# Designing a Nanobody Against a Lysine-Rich Face of Acylphosphatase

How does a small protein hold a surface that is crowded with positive charge yet also offers greasy and aromatic patches? Acidic side chains can answer the lysines, but they do little for the patches. Large hydrophobic side chains can cover the patches, but they bury poorly against bare charge. A binder here has to place each kind of chemistry where it belongs.

The target is an acylphosphatase, a small enzyme that hydrolyses acyl phosphates, from the wasp family Braconidae. The binder is a nanobody, numbered sequentially along the chain shown. No laboratory measurements inform what follows: the structures and the binding effects are all computational predictions, and whether any design really binds is unknown.

Target sequence: MQNNIGLDFEVFGRVQGVFFRKYTQKKAEELFIKGWCMNTKEGSVVGRLEGDKQKIEEMKEWLRVTGSPQSSIVDVKFKNEQIIDKINYPNFAIKK

Starting nanobody: EVQLVESGGGLVQAGGSLRLSCVASGITISDNALAWYRQPPGNERDWVATIVEDDTVYADSVKGRFTVSRDNAKNTLYLQMNSLEPEDTATYYCWDYASSIWGQGTLVTVSS

Predicted complex (target, then binder):
Amino acid sequence: MQNNIGLDFEVFGRVQGVFFRKYTQKKAEELFIKGWCMNTKEGSVVGRLEGDKQKIEEMKEWLRVTGSPQSSIVDVKFKNEQIIDKINYPNFAIKK
Amino acid sequence: EVQLVESGGGLVQAGGSLRLSCVASGITISDNALAWYRQPPGNERDWVATIVEDDTVYADSVKGRFTVSRDNAKNTLYLQMNSLEPEDTATYYCWDYASSIWGQGTLVTVSS
């Protein structure tokens, strides 16, 4: 049985100006995860992830402990996680 | 302090239309990613639509019937709901990705 998972996220720390969104996009593409990410005015990165359940768990771990090489992740929050019927995004996009 | 206040809900017959509003304070609607969610009675909160920059994305269940728009002068997000069906009955919430703030919701009831 194939279950797609959708969720929202926010990553806190030194995560702007360190290519975090670009590496997030690359990692999402490797895991066939769709969605988007965006810098906030408060210095965090927010976004949406949609993909296969197992790949989503890999992505969550990457966002907790790895991030981009120059980043320093203090915390990450995942919200609104649920099973979804289908993927709603055609790719993983970086938003300004 | 960030606040989101939804309004415009009510009782409507199947096939009808409603427009929901979400008035924001403490954030600028044009600078933020925002979404509409809904919670049907006795069920989990379901995603409806997201607007980020000028891009809008809709759940399949509402695509073609619902439209998200913004009025930046009024700092207000809208959800235009057309061709309403009984399964659209829910409390509708707006959501701000950056602050993680929900509004208090507005109830939409669609009668057959």
């Amino acid at each position: 049985m194939q279950n797609n998972i959708g969720l929202d996220f926010e990553v806190f720390g030194r995560v702007q100006g360190v290519f975090f969104r670009k590496y997030t996009q690359k990692k999402a593409e490797e895991l066939f995860i769709k969605g988007w990410c965006m810098n906030t005015k408060e210095g965090s990165v927010v976004g949406r992830l949609e993909g296969d359940k197992q790949k989503i768990e890999e992505m969550k771990e990457w966002l907790r402990v790895t991030g981009s090489p120059q980043s320093s992740i203090v915390d990450v929050k995942f919200k609104n996680e649920q099973i979804i019927d289908k993927i709603n995004y055609p790719n993983f996009a970086i938003k300004k | 302090e960030v606040q989101l206040v939804e309004s415009g809900g009510g009782l409507v017959q199947a096939g009808g239309s409603l427009r929901l509003s979400c008035v924001a304070s403490g954030i600028t609607i044009s600078d933020n990613a925002l979404a509409w969610y809904r919670q049907p009675p006795g069920n989990e909160r379901d995603w409806v639509a997201t607007i980020v920059e000028d891009d809008t994305v809709y759940a399949d269940s509402v695509k073609g019937r619902f439209t998200v728009s913004r009025d930046n002068a009024k700092n207000t997000l809208y959800l235009q709901m057309n061709s309403l069906e009984p399964e659209d009955t829910a409390t509708y919430y707006c959501w701000d990705y950056a602050s993680s703030i929900w509004g208090q919701g507005t109830l939409v009831t669609v009668s057959s």

In the starting model, binder residues Asp31, Asp55 and Asp60 form salt bridges with target Lys41, Lys95 and Lys86. Binder Glu53 packs on target Lys95, and its side chain hydrogen-bonds to the backbone of Lys96. Binder Tyr97 lies against target Asp8 and Trp36, while Ser100 hydrogen-bonds to target Lys79. This is the first "best design so far", and each mutant is compared with whichever design holds that title.

## A33T and T50I

In the computational model, does combining A33T in CDR1 with T50I in CDR2 tighten or loosen the complex with the target?

Prediction: it loosens the complex, and the start remains the best design so far. Ala33 packs on target Trp36 and Met38, while Thr50 only grazes Trp36 and Tyr89. Neither new side chain is placed reliably by the model. Perhaps the bulkier residues fit poorly, but the pair cannot be separated.

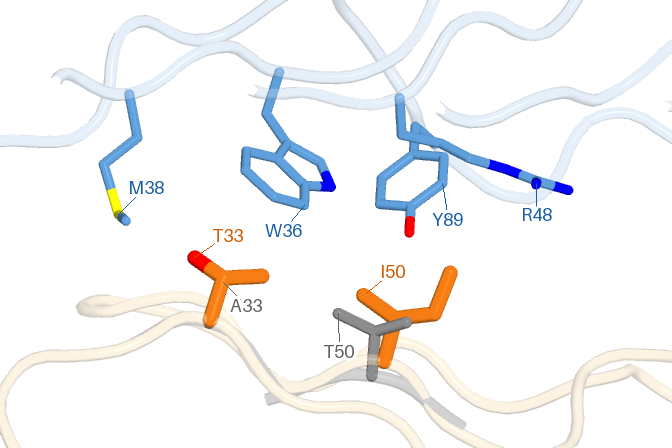
A33T and T50I, laid onto the earlier design's pose, near target Trp36, Met38, Arg48 and Tyr89; old side chains are gray, new ones orange and target residues blue. The close-ups each come from a single predicted structure, whose polar contacts are dashed; the text goes by what most predictions agree on, which may be fewer bonds.

## D55E, A98V and S100R

Characterise the binding outcome of D55E in CDR2 together with A98V and S100R in CDR3.

Prediction: impaired binding, so nothing is carried forward. Before the change, Asp55 pairs with target Lys95, Ala98 packs on Thr40, and Ser100 hydrogen-bonds to Lys79. Afterwards, none of the three replacements has a dependable position. One plausible inference is that Arg100 brings positive charge towards a target lysine, though its companions may share the blame.

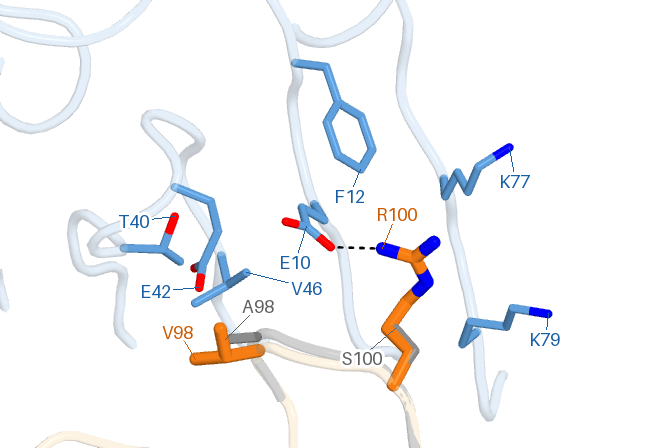
S100R and A98V near target residues including Glu10, Thr40, Val46, Lys77 and Lys79.

## E53Y and S100E

Is binding to the target enhanced by the variant carrying E53Y in CDR2 and S100E in CDR3?

Prediction: no, it is diminished, and the start stays in place. Glu53 gives up its packing on target Lys95 and its hydrogen bond to the backbone of Lys96. Tyr53 lacks the negative charge that suits a lysine, which may contribute. Glu100 does carry that charge, opposite Lys79, yet the model settles neither new side chain, so the contacts leave the result partly unexplained.

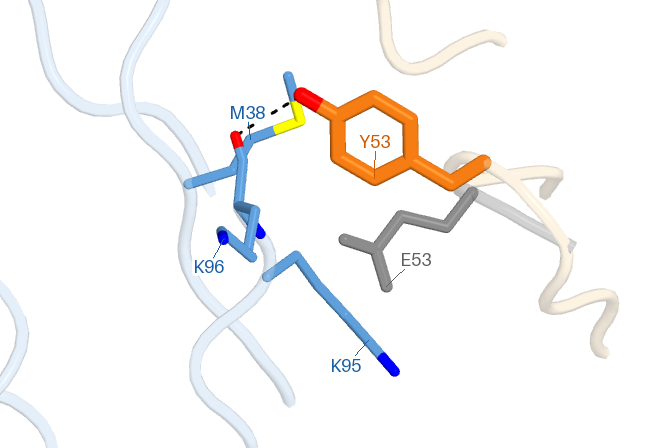
E53Y near target Met38, Lys95 and Lys96.

## E53D, V57I and S100A

Which direction does binding move with E53D and V57I in CDR2 plus S100A in CDR3?

Prediction: downward, with no replacement retained. Glu53 serves target Lys95 and Lys96, Val57 packs on Asn88 and Tyr89, and Ser100 meets Lys79. The new side chains have no trustworthy placement. Asp53 keeps the charge but is shorter, and Ala100 cannot form the side-chain hydrogen bond of serine; either loss could matter, and this mutant does not tell them apart.

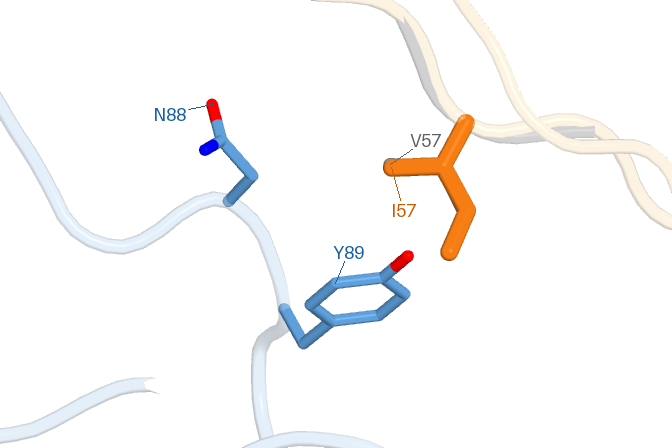
V57I, laid onto the earlier design's pose, near target Asn88 and Tyr89.

## V57A and Y97A

In the computational model, does pairing V57A in CDR2 with Y97A in CDR3 tighten or loosen the complex?

Prediction: it loosens the complex, leaving the start as the best design so far. Val57 covers target Asn88 and Tyr89, and Tyr97 covers Asp8 and Trp36. Both become alanine, whose position the model leaves uncertain. The likely reason is lost packing surface, although the share owed to each site is unknown.

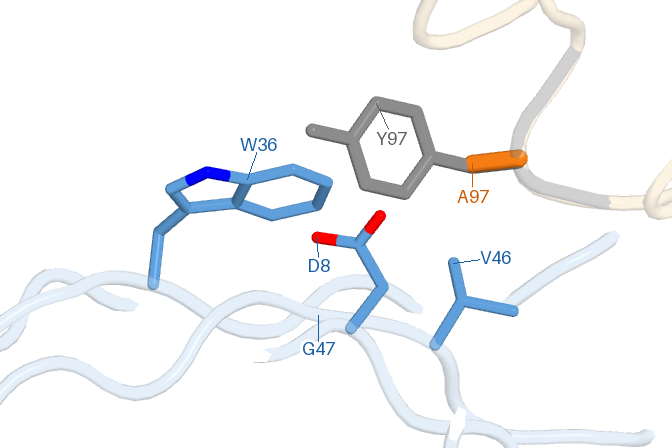
Y97A, laid onto the earlier design's pose, near target Asp8, Trp36, Val46 and Gly47.

## A33L, E53D and D55Y

Characterise the binding outcome of A33L in CDR1 with E53D and D55Y in CDR2.

Prediction: impaired binding, and the start is kept. Ala33 sits on target Trp36 and Met38, Glu53 engages Lys95 and Lys96, and Asp55 forms a salt bridge with Lys95. None of the replacements can be located with confidence. Tyr55 removes a negative charge facing a lysine, which may weaken the complex, but three changes arrive at once.

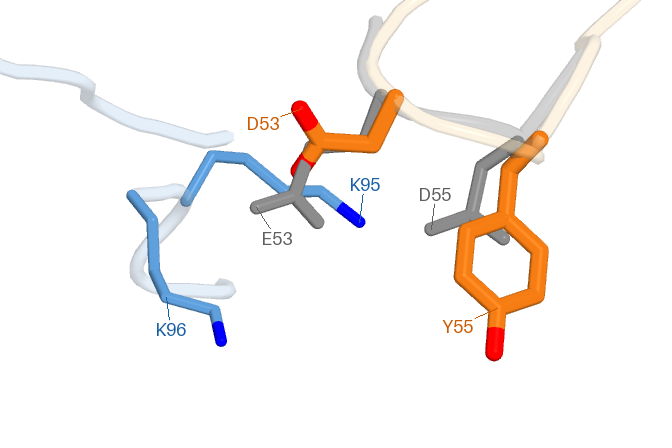
E53D and D55Y, laid onto the earlier design's pose, near target Lys95 and Lys96.

## Y97R and S100R

Is binding to the target enhanced by the variant with two CDR3 arginines, Y97R and S100R?

Prediction: no, it is diminished, and both replacements are dropped. Tyr97 loses its place against target Asp8 and Trp36, and Ser100 its hydrogen bond to Lys79. The arginines have no settled pose. Adding two positive charges to a lysine-rich neighbourhood probably invites repulsion, even with Asp8 close by.

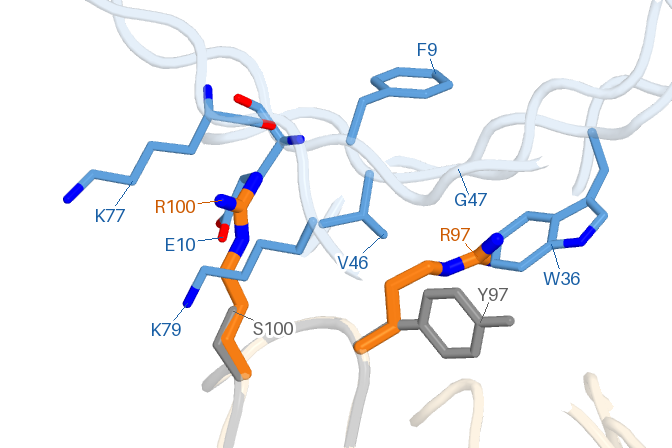
Y97R and S100R, laid onto the earlier design's pose, near target residues including Glu10, Trp36, Lys77 and Lys79.

## D55Q, A98L and S100F

Which direction does binding move with D55Q in CDR2 plus A98L and S100F in CDR3?

Prediction: upward, by a large margin. All three replacements are carried forward in a new best design so far. Gln55 exchanges the salt bridge with target Lys95 for a hydrogen bond and also packs on Tyr89. Leu98 reaches Met38 and Val46 as well as Thr40. Phe100 spreads over Asp8, Phe9, Glu10, Lys77 and Lys79. Binder Trp95 gains a hydrogen bond to Asp8, while Tyr37 loses its own. The larger nonpolar surface plausibly helps, but the credit belongs to the set.

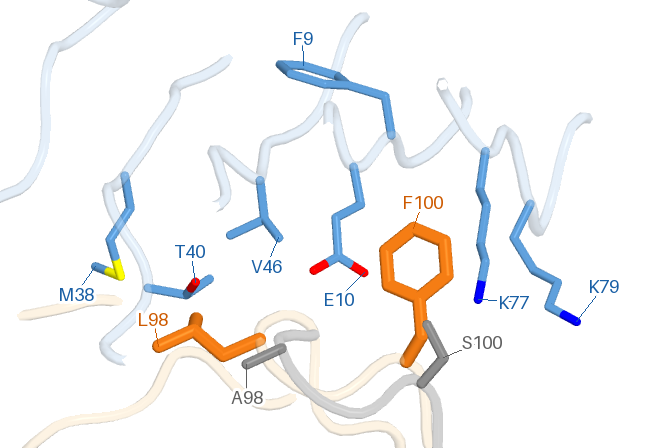
S100F and A98L near target residues including Phe9, Met38, Val46, Lys77 and Lys79.

## T50E and F100V

In the computational model, does T50E in CDR2 with F100V in CDR3 tighten or loosen the complex?

Prediction: it loosens the complex greatly, so the best design so far is unchanged. Thr50 scarcely meets target Tyr89, whereas Phe100 covers five residues from Asp8 to Lys79. Neither new side chain is modelled with confidence. Valine is nonpolar but smaller and not aromatic, so lost coverage is a reasonable suspicion; Glu50 may also contribute.

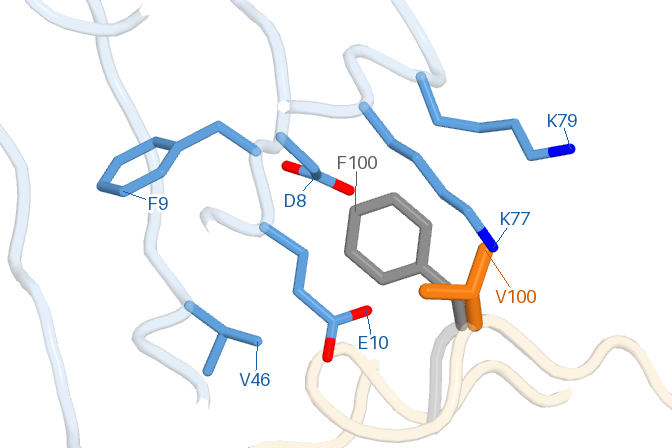
F100V, laid onto the earlier design's pose, near target residues including Asp8, Phe9, Glu10, Lys77 and Lys79.

## T50S and L98W

Characterise the binding outcome of T50S in CDR2 with L98W in CDR3.

Prediction: impaired binding, with neither replacement adopted. Ser50 still only brushes target Tyr89. Trp98 keeps Met38 and Thr40 but trades Val46 for Lys41. Elsewhere, binder Val57 regains Asn88 while Gln55 loses Tyr89. The bulk of tryptophan may disturb the fit, though the mixed contact changes do not prove it.

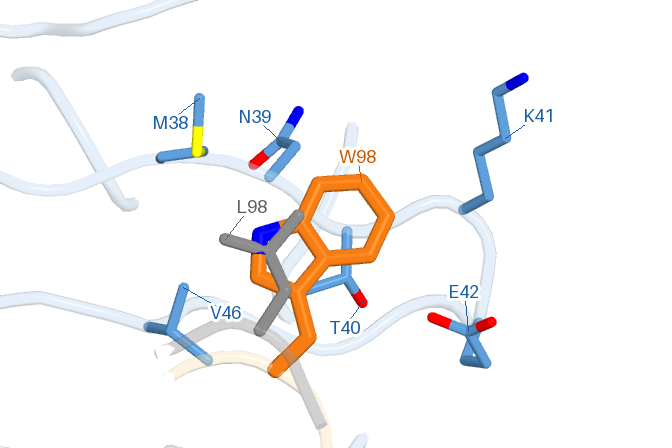
L98W near target residues including Met38, Thr40, Lys41 and Val46.

## Y97F

Is binding to the target enhanced by the Y97F variant, a single replacement in CDR3?

Prediction: no, it is diminished, and Tyr97 stays. Both side chains pack on target Asp8 and Trp36, so the listed contacts do not explain the loss. Phenylalanine differs only by lacking the polar hydroxyl, which suggests that this group matters in some way the contacts do not reveal.

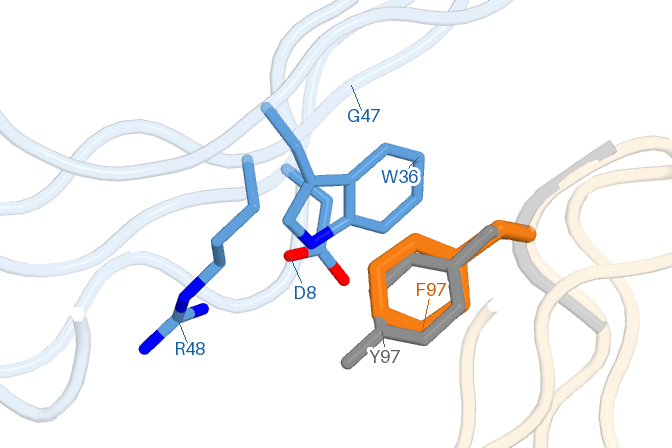
Y97F near target Asp8, Trp36, Gly47 and Arg48.

## E53D and F100S

Which direction does binding move with E53D in CDR2 and F100S in CDR3?

Prediction: sharply downward, and the best design so far stands. Glu53 now has a salt bridge with target Lys95 besides its hydrogen bond to the backbone of Lys96. Phe100 covers Asp8, Phe9, Glu10, Lys77 and Lys79. The model is unsure of both replacements. Serine is too small and polar to replace that aromatic surface, a likely factor alongside the shortened acid.

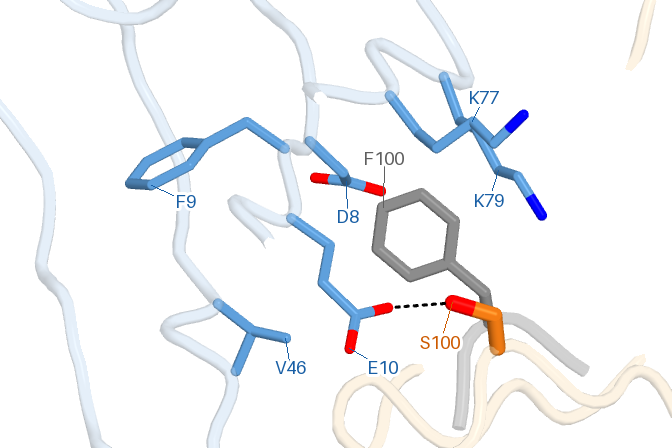
F100S near target residues including Asp8, Phe9, Glu10, Lys77 and Lys79.

## D31V, Y58V and F100R

In the computational model, does combining D31V in CDR1, Y58V in CDR2 and F100R in CDR3 tighten or loosen the complex?

Prediction: it loosens the complex, and no change is kept. Residue 31 merely skims target Met38 before and after, and residue 58 has only slight contacts. Arg100 gains a salt bridge with Glu10 but gives up Asp8, Phe9, Lys77 and Lys79; binder Trp95 also leaves Lys79. One good charge pair may not repay the lost packing, though the other edits cloud the case.

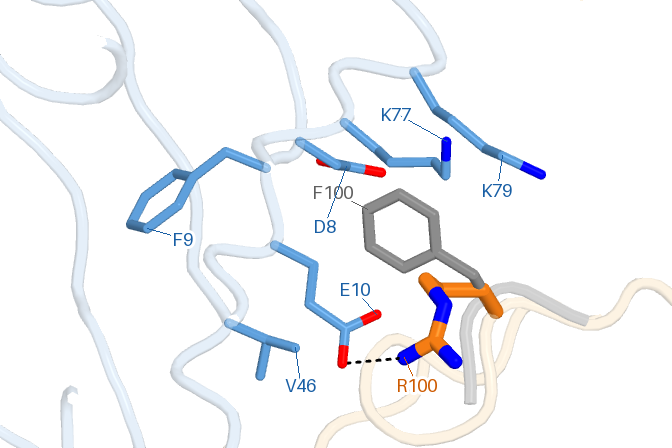
F100R near target residues including Phe9, Glu10, Lys77 and Lys79.

## F100Y

Characterise the binding outcome of F100Y, a single replacement in CDR3.

Prediction: severely impaired binding, so Phe100 remains. Tyr100 still packs on target Phe9, Glu10, Lys77 and Lys79, and gains hydrogen bonds to the backbone of Phe9 and Glu10, losing only its packing on Asp8. On contacts alone, so large a drop is unexpected. The added polar hydroxyl may be costly to accommodate here, but that is only an inference.

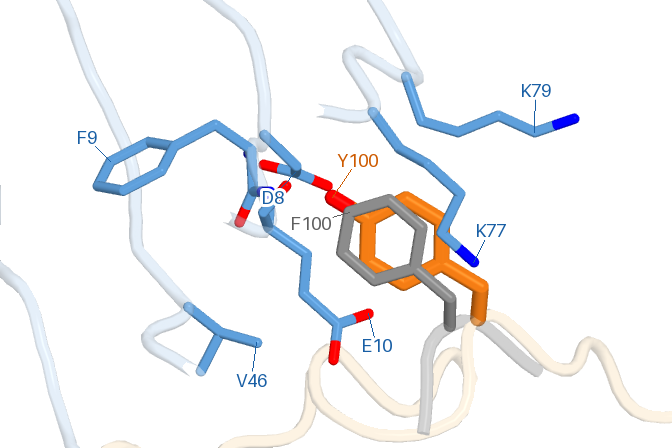
F100Y near target residues including Asp8, Phe9, Glu10, Lys77 and Lys79.

## Y58N, Y97L and L98Y

Is binding to the target enhanced by the variant with Y58N in CDR2 and Y97L and L98Y in CDR3?

Prediction: no, it is strongly diminished, and all three are set aside. Tyr97 had packed on target Asp8 and Trp36, Leu98 on Met38, Thr40 and Val46, and Tyr58 had touched Lys86 and Asn88 lightly. No replacement has a firm pose. Loss of the aromatic ring at 97 may hurt, but the edits cannot be disentangled.

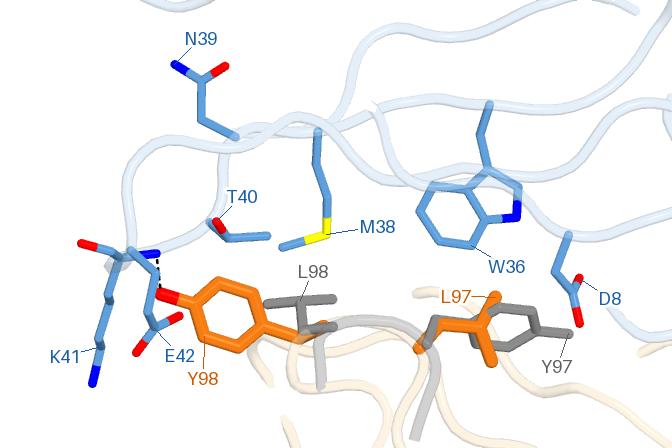
L98Y and Y97L near target residues including Asp8, Trp36, Met38, Thr40 and Lys41.

## I29E

Which direction does binding move with I29E, a single replacement in CDR1?

Prediction: strongly upward, and Glu29 joins the best design so far. Ile29 has no steady contact with the target; Glu29 comes lightly against Lys41. Binder Ala33 regains Met38, though Leu98 loses Thr40 and Val46. An acid facing a lysine is a sensible source of the gain, even if such a faint contact hardly accounts for its size.

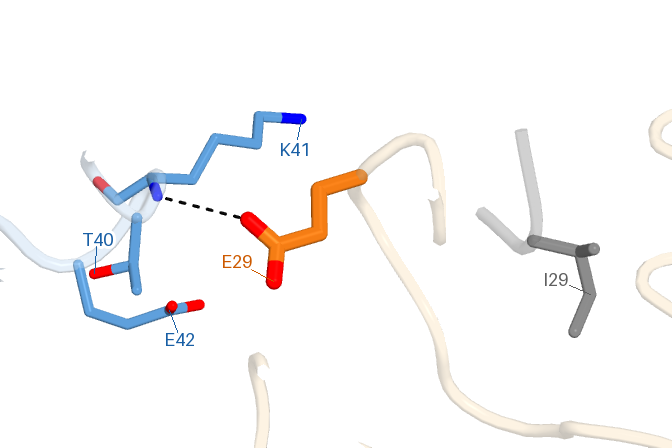
I29E, with the old binder laid onto the new pose, near target Thr40, Lys41 and Glu42.

## N32T and S99H

In the computational model, does N32T in CDR1 with S99H in CDR3 tighten or loosen the complex?

Prediction: it tightens the complex, and both replacements are carried forward. Residue 32 only skims target Met38 either way. His99 makes a slight contact with Glu42 where Ser99 had none, and binder Glu53 now packs on Met38 too. These small shifts offer no clear reason, and the pair shares the credit.

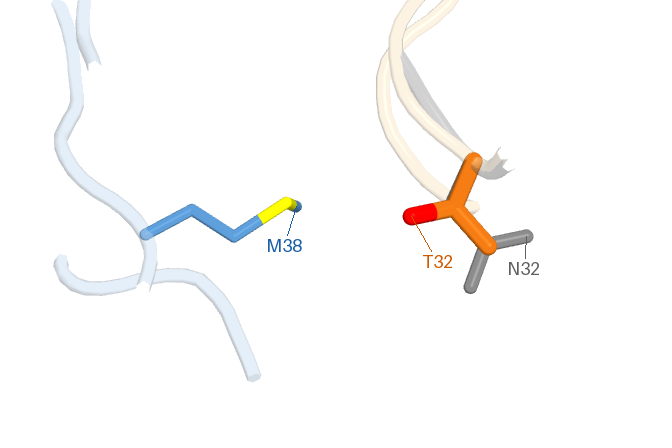
N32T near target Met38.

## E29F and Y97R

Characterise the binding outcome of E29F in CDR1 with Y97R in CDR3.

Prediction: severely impaired binding, so Glu29 and Tyr97 both stay. In the best design so far, Glu29 now forms a salt bridge with target Lys41, and Tyr97 packs on Asp8 and Trp36. The new residues lack a credible placement. Removing an acid and adding a base beside a lysine-rich face is unfavourable on charge, a probable but unseparated cause.

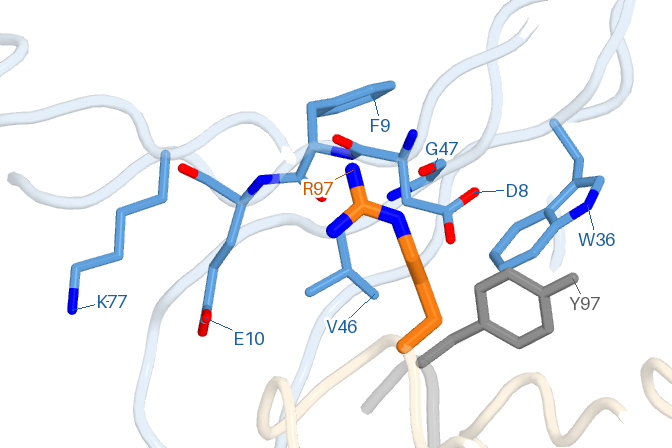
Y97R, laid onto the earlier design's pose, near target residues including Asp8, Glu10, Trp36 and Lys77.

## Y58W and F100Y

Is binding to the target enhanced by the variant with Y58W in CDR2 and F100Y in CDR3?

Prediction: no, it is greatly diminished, and neither is retained. Trp58 touches target Lys86 and Asn88 as lightly as Tyr58 does. Tyr100 hydrogen-bonds to the backbone of Asp8 and Lys77 but no longer packs on Asp8, and binder Thr28 gains a hydrogen bond to Lys41. Extra hydrogen bonds again accompany a worse prediction, which the contacts do not explain; the tyrosine hydroxyl is one suspect.

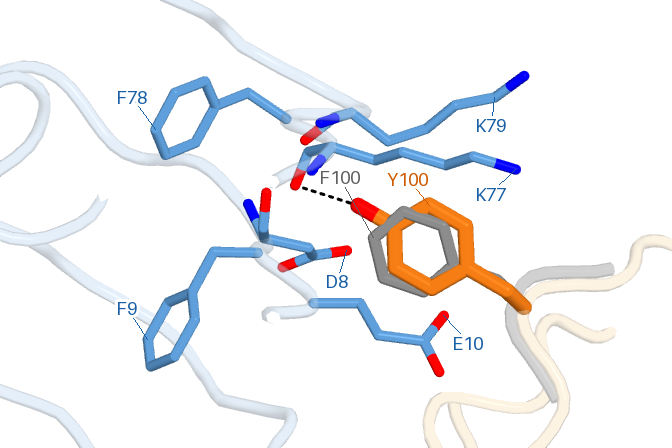
F100Y near target residues including Asp8, Phe9, Glu10, Lys77 and Lys79.

## What this target wants from a binder

The overall best is the design with N32T and S99H added to I29E, D55Q, A98L and S100F. It is predicted to bind far better than the start.

Final nanobody: EVQLVESGGGLVQAGGSLRLSCVASGITESDTALAWYRQPPGNERDWVATIVEDQTVYADSVKGRFTVSRDNAKNTLYLQMNSLEPEDTATYYCWDYLHFIWGQGTLVTVSS

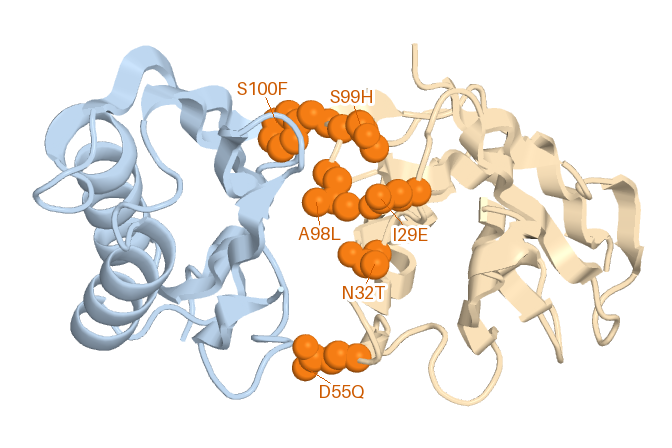
The whole final complex, with the target pale blue, the binder pale orange and the side chains that differ from the start shown as orange spheres.

The predictions favor phenylalanine at binder position 100, where it covers target Asp8, Phe9, Glu10, Lys77 and Lys79. Tyrosine alone is predicted to be far worse there. Valine, serine and arginine also fare worse in its place, though always alongside other edits. At 97 they favor tyrosine against Asp8 and Trp36: even phenylalanine alone loses ground, and alanine, leucine and arginine fail in combinations.

For the lysines, they favor acids at particular places. Glu29 faces Lys41, and is the one gain isolated by a single replacement. Glu53 serves Lys95 and Lys96, and its shorter relative aspartate never appears in an improved mutant, though it is never tested alone. Asp60 pairs with Lys86 but is never varied. An acid is not always preferred: Gln55 arrives with a large predicted gain, shared with Leu98 and Phe100.

Leucine at 98 suits Met38 and Thr40, while valine, tryptophan and tyrosine there all belong to losing combinations. What the predictions advise against is added positive charge at 97 or 100, and trimming or adding polarity to Phe100. They also caution against counting hydrogen bonds as proof of progress, since Tyr100 gains them and is still predicted to bind far worse.